# Side-chain changes in a minibinder against a bacterial J domain-containing protein

A surface that mixes greasy and polar groups poses a matching problem: a binder has to cover the hydrocarbon without leaving buried polar atoms unpaired. The target, a bacterial J domain-containing protein, presented such a surface, with leucines and aromatic rings lying among hydroxyls, amides and charges. The binder was a 63-residue minibinder with two helices. All structures and outcomes here came from computational prediction, and real binding could differ.

Target sequence: MNSAEPTANPLLAPLLALLRQASGSYKVHELLAELRRQELIPPLPGDEQQQLFRLNFLIMNALYQLQAELHDEGWWLLISTLDIRLEPLAPRNTASALAQGEALRSYYLDWQVFWQTDREEVEALLGSFWRACERDEHRAEALTLFALPTGAGPDAIRRRWRELALQHHPDRGGDADTFIRLRWAWEHLKTAK

Starting binder sequence: MTLEEIEKLFEKAEKLMKEYMKKPPEENPEDFIKAENEFGAVLLELNELIEEFEKKEREEKER

Predicted structure:
Amino acid sequence: MNSAEPTANPLLAPLLALLRQASGSYKVHELLAELRRQELIPPLPGDEQQQLFRLNFLIMNALYQLQAELHDEGWWLLISTLDIRLEPLAPRNTASALAQGEALRSYYLDWQVFWQTDREEVEALLGSFWRACERDEHRAEALTLFALPTGAGPDAIRRRWRELALQHHPDRGGDADTFIRLRWAWEHLKTAK
Amino acid sequence: MTLEEIEKLFEKAEKLMKEYMKKPPEENPEDFIKAENEFGAVLLELNELIEEFEKKEREEKER
Repeated sequence: MNSAEPTANPLLAPLLALLRQASGSYKVHELLAELRRQELIPPLPGDEQQQLFRLNFLIMNALYQLQAELHDEGWWLLISTLDIRLEPLAPRNTASALAQGEALRSYYLDWQVFWQTDREEVEALLGSFWRACERDEHRAEALTLFALPTGAGPDAIRRRWRELALQHHPDRGGDADTFIRLRWAWEHLKTAK
Repeated sequence: MTLEEIEKLFEKAEKLMKEYMKKPPEENPEDFIKAENEFGAVLLELNELIEEFEKKEREEKER
């Protein structure tokens, strides 16, 4: 028996109203802020991280339901975390863009995801950002020391390390302080992908 | 944690998400779903922290 899985999302009407009032785009957190200001967010089960996951899911679920309804009215609802807006319906011309949009749509319309994603899965999902954020902070500094662009790949990074290590090695007359700074940079870059 | 530090994390999350979303969509739909979930939830969390700091500043002005 599955009475805790209603087909009606309480955010449908408020989100539709917000989208029709806007002349620009929203980010997901801006929609949340407005829904909270209007006291429209329902109580959500789980601990704090599970509630954040479910809240994001609830908003995205409502947006994908609205997308189907608005399509029938001649509007396209563009949906991404950083860019949510209404556009007049226009031709779509790539099968690959449609395929990826369909995967997101299928995911967020599946209420089993909302109910069955457990605490451990949520922690793994959210924790990976915080770990990547710390590495990326040091990565940018390290790449600057290597004189490499932000998008440099592992092979370019390794090649650059070998060049700089040879040039600045104390055994070859290089400055030891410079070599230590380059070694620090290498240690942070060699573990990142 | 200071408000400035939280705002810098917010900007970093947006930058990482934009770079992640430049990947070709056909190659990794599962990765795209993961990114949308992760960055969506993280941006909600960071926005709540910003609102908490702004609320505290208003309450301190009223004292």

Substitutions always refer to the binder. Each design was built on, and compared with, the best design up to that point, called the parent.

## Helix 1 and the aromatic patch

K12W+L16Y+M17V+F32V ranked about level with the parent, which was retained. W12 kept the lysine's contact with target C133 but not with D136. Y16, V17 and V32 met the same target residues as their predecessors: F129, L82, and Q100 with L104, respectively. The side chains changed size without finding new partners.

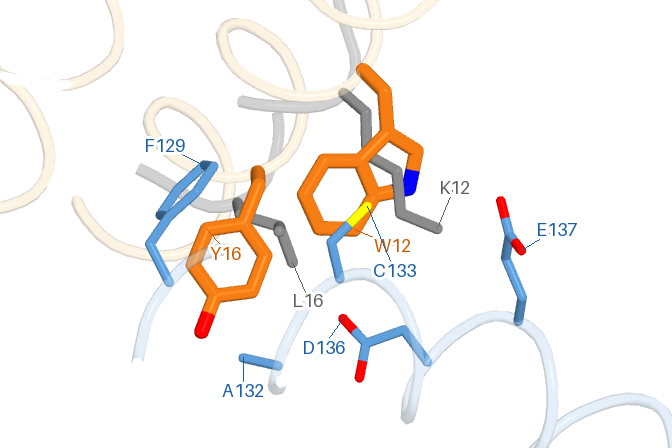
K12W and L16Y near target F129, C133 and D136, with old side chains in gray, new ones in orange and target residues in blue. Each close-up shows one of several predicted models, with close polar atoms joined by dashes; only those that persist from model to model count as bonds in the text.

L16F+E38K+L43N+E48D ranked worse, and the model could not place it reliably. In the parent, L16 and E38 lay against target F129, E38 hydrogen-bonded to target S128, and E48 formed a salt bridge with target R36. Reversing the charge at 38 or shortening the acid at 48 may have disturbed these pairings. L43 had only grazed the target.

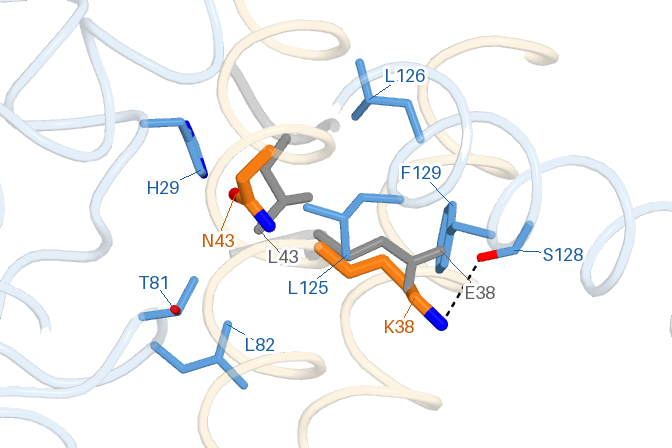
E38K and L43N with target H29, T81, L125, S128 and F129.

Computed binding also went down with E14V+M17L+E38W, again without a dependable pose. Valine could not reproduce the salt bridge from E14 to target K27, and tryptophan was a bulky replacement for the hydrogen-bonding E38. M17L was a milder change beside target L82.

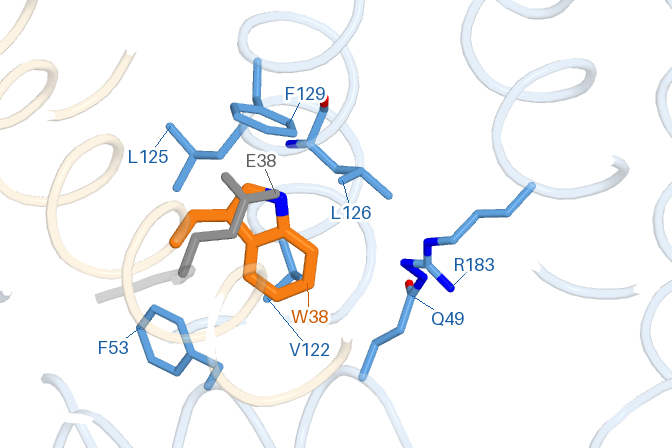
E38W with target F53, L125, L126 and F129.

## The length of helix 2

F32M+I33V+F39M+E45R ranked below the parent, and its placement was uncertain. F32 and I33 had covered target L104, F39 had met target F129, and E45 had lain against target L52 and W130. Removing rings and trimming the isoleucine plausibly thinned the nonpolar packing, though no single cause could be identified.

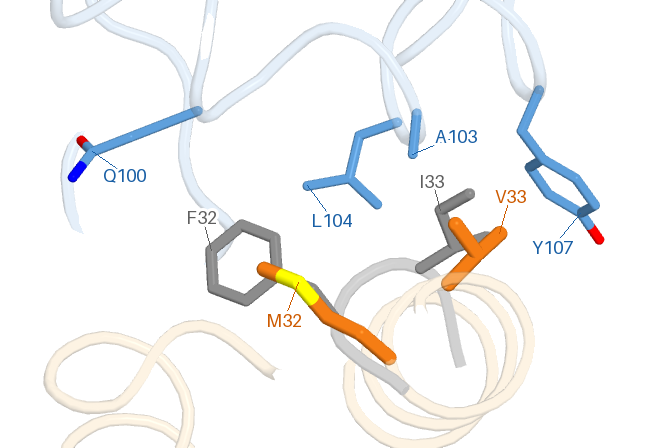
I33V and F32M with target Q100, A103, L104 and Y107.

With E36A+L44F, computed binding went down and no reliable complex emerged. Alanine could not make the hydrogen bonds that E36 had formed with the side chain and backbone of target T81. Phenylalanine added bulk where L44 had nestled among target V28, H29, L32, L55 and N56. The pair did not reveal which change mattered.

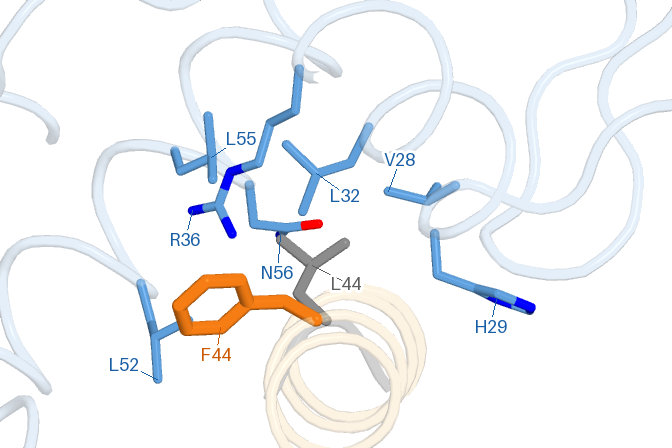
L44F, superimposed on the parent's pose, with target V28, H29, L32, L55 and N56.

K12W+M21L+E38L+L44F likewise ranked worse, with an unresolved binding mode. E36 was intact this time, but leucine at 38 had no polar group to offer target S128. Position 21 had only brushed target S80, and K12W had already appeared in a design that held its rank.

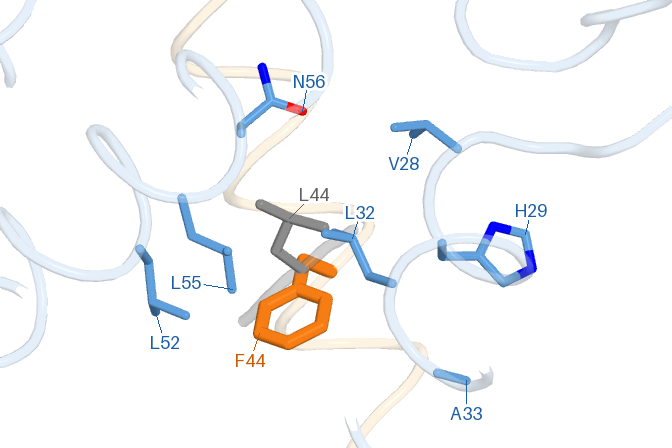
L44F with target V28, H29, L32, L52 and N56.

K18H+A41E+L44K+E45T ranked far worse and could not be positioned with confidence. It put charges at 41 and 44, where alanine had touched target L126 and leucine had filled a largely nonpolar hollow. The cost of stripping water from those charges was a likely contributor. Positions 18 and 45, beside target L82 and L52, changed as well.

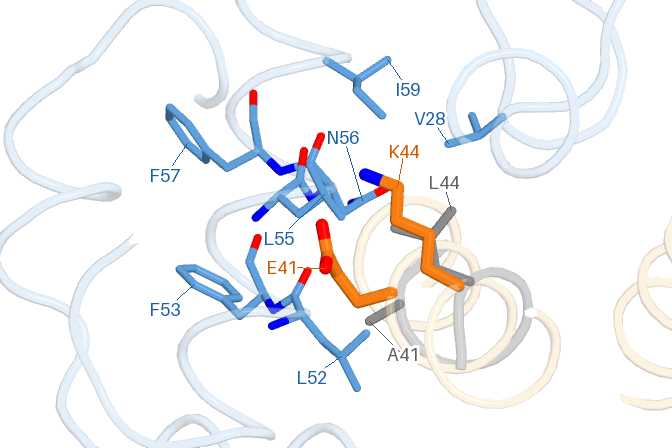
L44K and A41E, superimposed on the parent's pose, with target V28, L52, F53, L55 and N56.

Computed binding went up with K12Y+A41I+L44F, which became the parent. Y12 lay against target F129, A132 and C133, whereas lysine had met C133 and D136. I41 reached beyond the alanine's partner, target L126, to L52 and F53. F44 rested on target H29, L32 and L52, giving up V28, L55 and N56. Fuller coverage of hydrophobic surface probably helped. L44F had also occurred in designs that ranked worse, so it could not be credited alone.

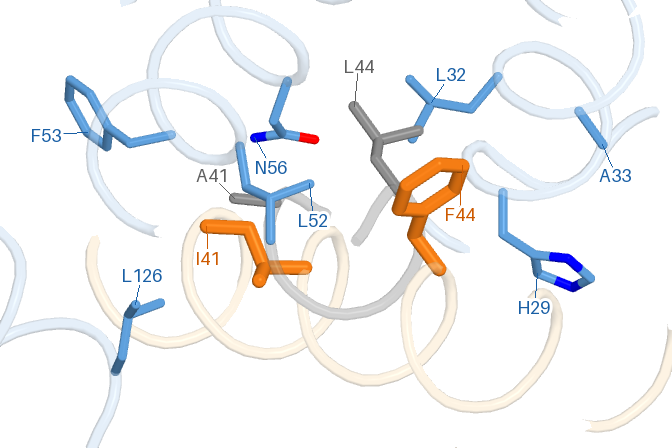
L44F and A41I with target H29, L32, L52, F53 and L126.

## Around target L125 and F129

L9Q+E38Q+G40A+E45I ranked better and was carried forward. E38 had hydrogen-bonded to target S128 and the backbone from G127 to F129. Q38 kept the S128 bond and engaged the backbone of target L125 instead, consistent with an amide's ability to donate as well as accept. A40 touched target N56, which glycine had scarcely reached, and alanine generally stabilizes helices. I45 kept the contact with target L52 without carrying a charge, while position 9 remained peripheral. Binder N37 also gained a hydrogen bond to target N56.

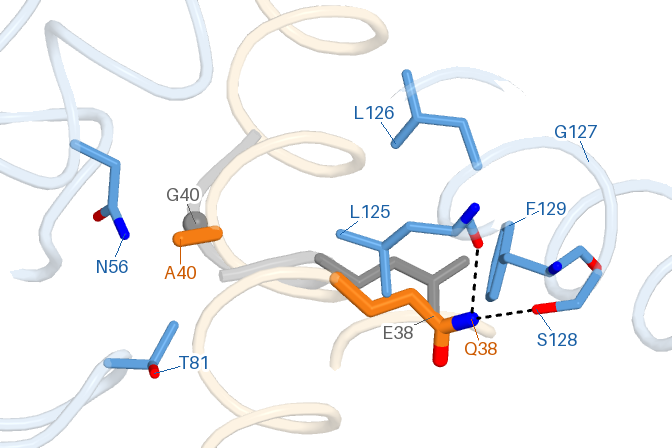
E38Q and G40A with target N56, T81, L125, S128 and F129.

L16A+K34R raised computed binding again and became the parent. L16 had been only marginally in contact with target F129 and D136, and A16 had no lasting partner. R34 lay on target L125, as the lysine had. Nearby, binder A40 moved from target N56 to V28, F44 traded target V28 and H29 for R36, and E14 gained target L82. The contacts did not clearly explain the gain.

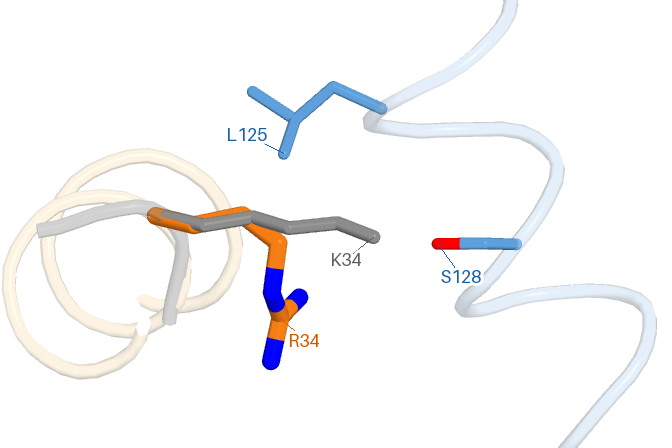
K34R with target L125 and S128.

K18Q+R34Q+Q38F+F44I ranked worse. Both new glutamines kept the old partners, target L82 and L125, but F38 lay on target L126 and F129 without the hydrogen bonds of Q38. I44 touched target H29 and L32, losing R36 and L52. The binder shifted, and its Y12 and A13 came away from target F129, suggesting that the fit suffered beyond the substituted positions.

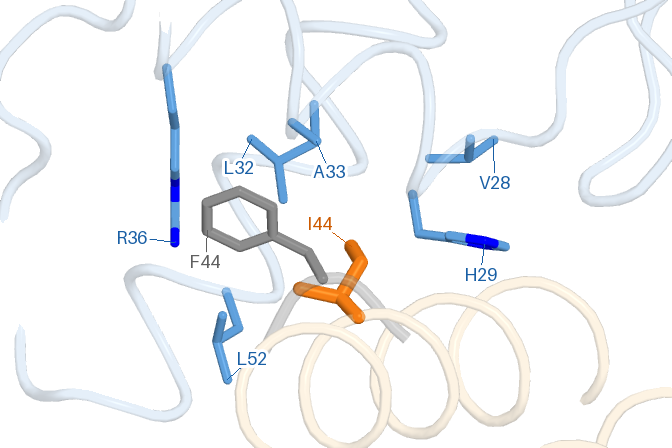
F44I with target H29, L32, R36 and L52.

Computed binding dropped sharply with Y12W+M17K+E36Q+Q38L. W12 lacked the tyrosine's hydrogen bond to target D136, and K17 lost the methionine's packing against target T81 and L82. Q36 still bonded to target T81, but no longer to N56 or Y108. L38 retained only nonpolar contacts, and the salt bridge from binder E14 to target K27 disappeared. These losses probably added up.

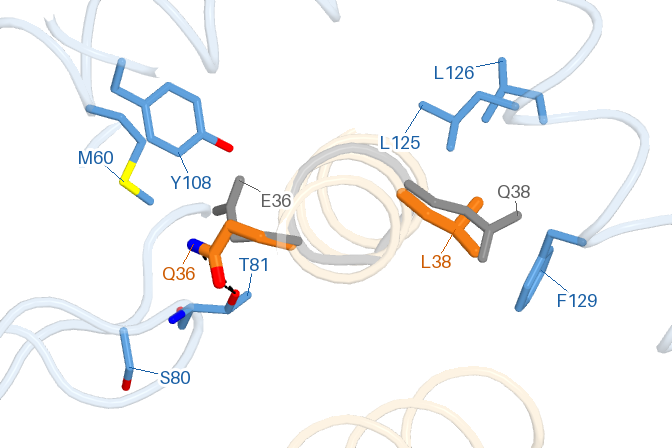
E36Q and Q38L with target M60, T81, Y108, L125 and F129.

I6V+Q38L+F53Y ranked lower than the parent. Binder positions 6 and 53 had no steady contact with the target before or after, which pointed toward Q38L. Leucine lay against target L125, L126 and F129 but gave up the hydrogen bonds to S128 and the L125 backbone. The added packing apparently did not compensate.

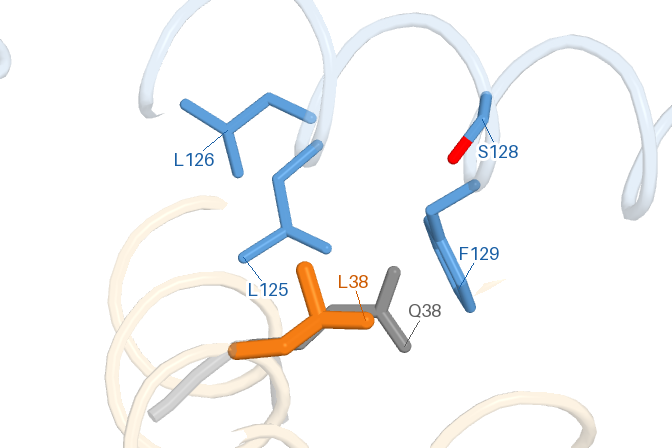
Q38L with target L125, L126, S128 and F129.

## The central hydrophobic patch and its flanks

M21L+R34I+I41Q ranked far below the parent. Q41 still reached target L52 and L126 but lost F53, and it placed an amide in a greasy site that probably suited isoleucine better. L21 lost the methionine's contact with target L82, while I34 stayed on target L125. Binder Y12 also slipped off target F129.

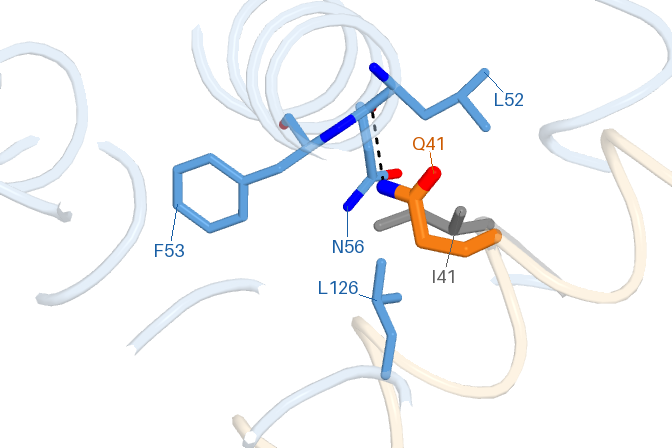
I41Q with target L52, F53, N56 and L126.

A13E+E14Q+E26K lowered computed binding steeply. The binder adopted a different pose, in which E13 hydrogen-bonded to target T81, whereas A13 had sat against target F129. Q14 lost both the salt bridge to target K27 and the contact with L82. Position 26, in the loop, had been marginal. A long, charged side chain may not have fitted the alanine's place, and its new bonds accompanied a poorer overall result.

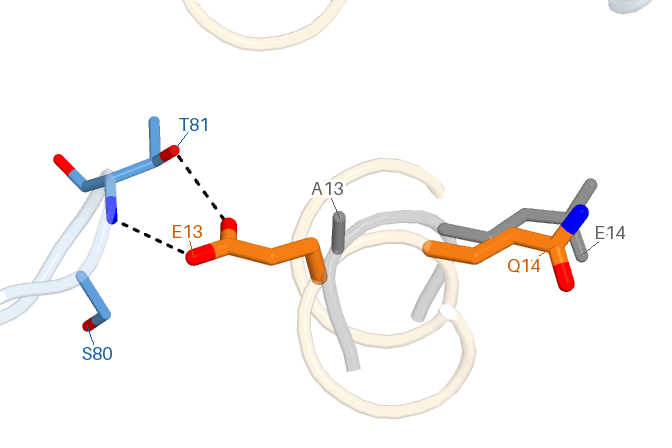
A13E and E14Q near target S80 and T81, with the parent superimposed on the variant's pose.

Y12W+V42S+L43I also ranked much worse. W12 kept target F129 but lost C133 and the hydrogen bond to D136. S42 still touched target F129, offering a hydroxyl where valine had offered hydrocarbon, and I43 remained on target H29. Binder N37 lost its bond to target Y108. Poorer coverage around target F129 was a plausible cause, despite a new salt bridge from binder K8 to target E137.

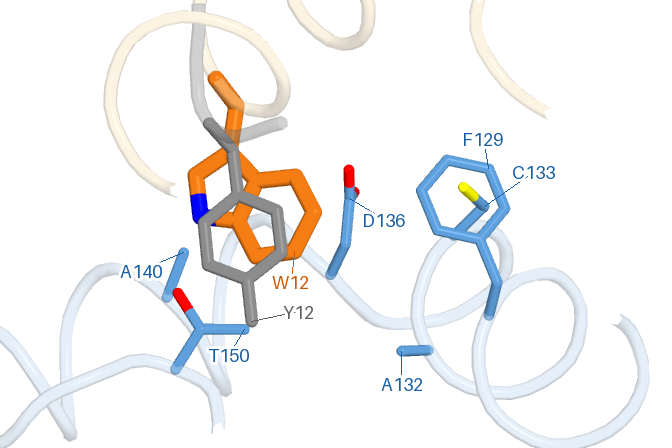
Y12W with target F129, A132, C133 and D136.

## The polar residues of helix 2

Computed binding went down with Q38L+R63Q. Position 63, at the binder's C-terminus, made no steady target contact in either form. L38 again exchanged the glutamine's hydrogen bonds for packing on target L125, L126 and F129, while binder E14 and M21 lost target L82. A second decline with a different off-interface companion strengthened the inference that glutamine suited position 38 better than leucine.

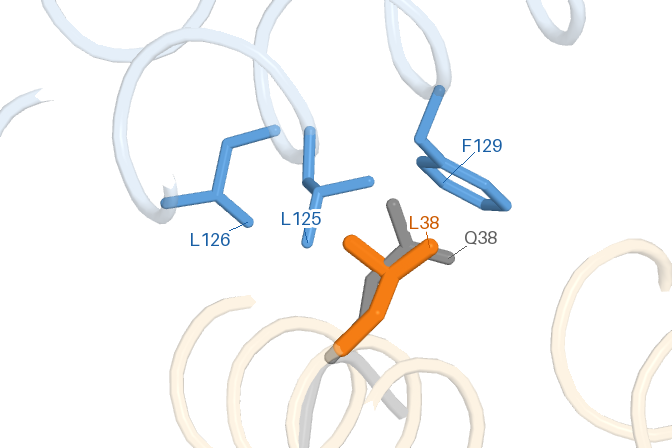
Q38L near target L125, L126 and F129, with the parent superimposed on the variant's pose.

R34E+N37F+L43E ranked far worse, and the model found no trustworthy arrangement for it. N37 had hydrogen-bonded to target N56, Y107 and Y108, a network that a phenyl ring could not sustain. The other substitutions put acids where R34 had lain on target L125 and L43 on target H29. Any of these changes could have contributed.

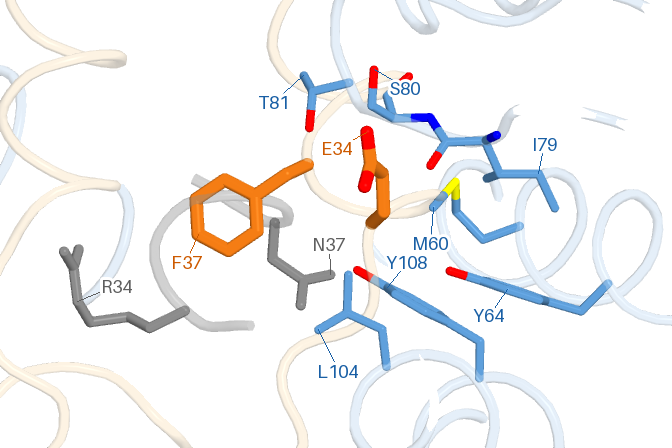
N37F and R34E, superimposed on the parent's pose, with target M60, T81, L104 and Y108.

## What the target wants from a binder

The best design combined K12Y+A41I+L44F, L9Q+E38Q+G40A+E45I and L16A+K34R. It ranked far better than the starting binder, and its interface was predicted with confidence.

Final binder sequence: MTLEEIEKQFEYAEKAMKEYMKKPPEENPEDFIRAENQFAIVLFILNELIEEFEKKEREEKER

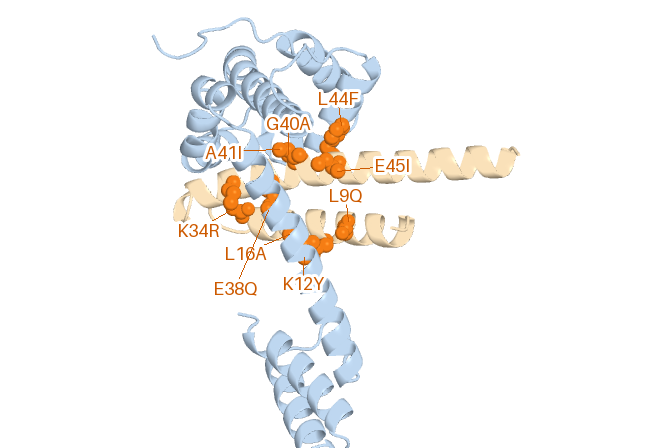
The whole final complex, with the target in pale blue, the binder in pale orange and side chains that differ from the start as orange spheres.

The predictions favored a nonpolar face on helix 2, with binder I41, F44 and I45 gathered around target L52, F39 and V42 on target F129, and F32 and I33 on target L104. Beside this face they favored polar side chains with specific partners: binder E36 and N37 bonding to target N56 and Y108, Q38 to target S128 and the L125 backbone, and E48 pairing with target R36.

On helix 1, the preferred arrangement had tyrosine at 12 spanning target F129 and D136, a small residue at 13, an acid at 14 facing target K27, and methionines at 17 and 21 against target L82.

Since substitutions came in groups, these preferences remained inferences, with glutamine over leucine at 38 the best supported. The predictions argued against charged or polar side chains at 41, 42 and 44, a large acid at 13, and replacing the hydrogen-bonding groups at 36, 37 and 38 with hydrocarbon.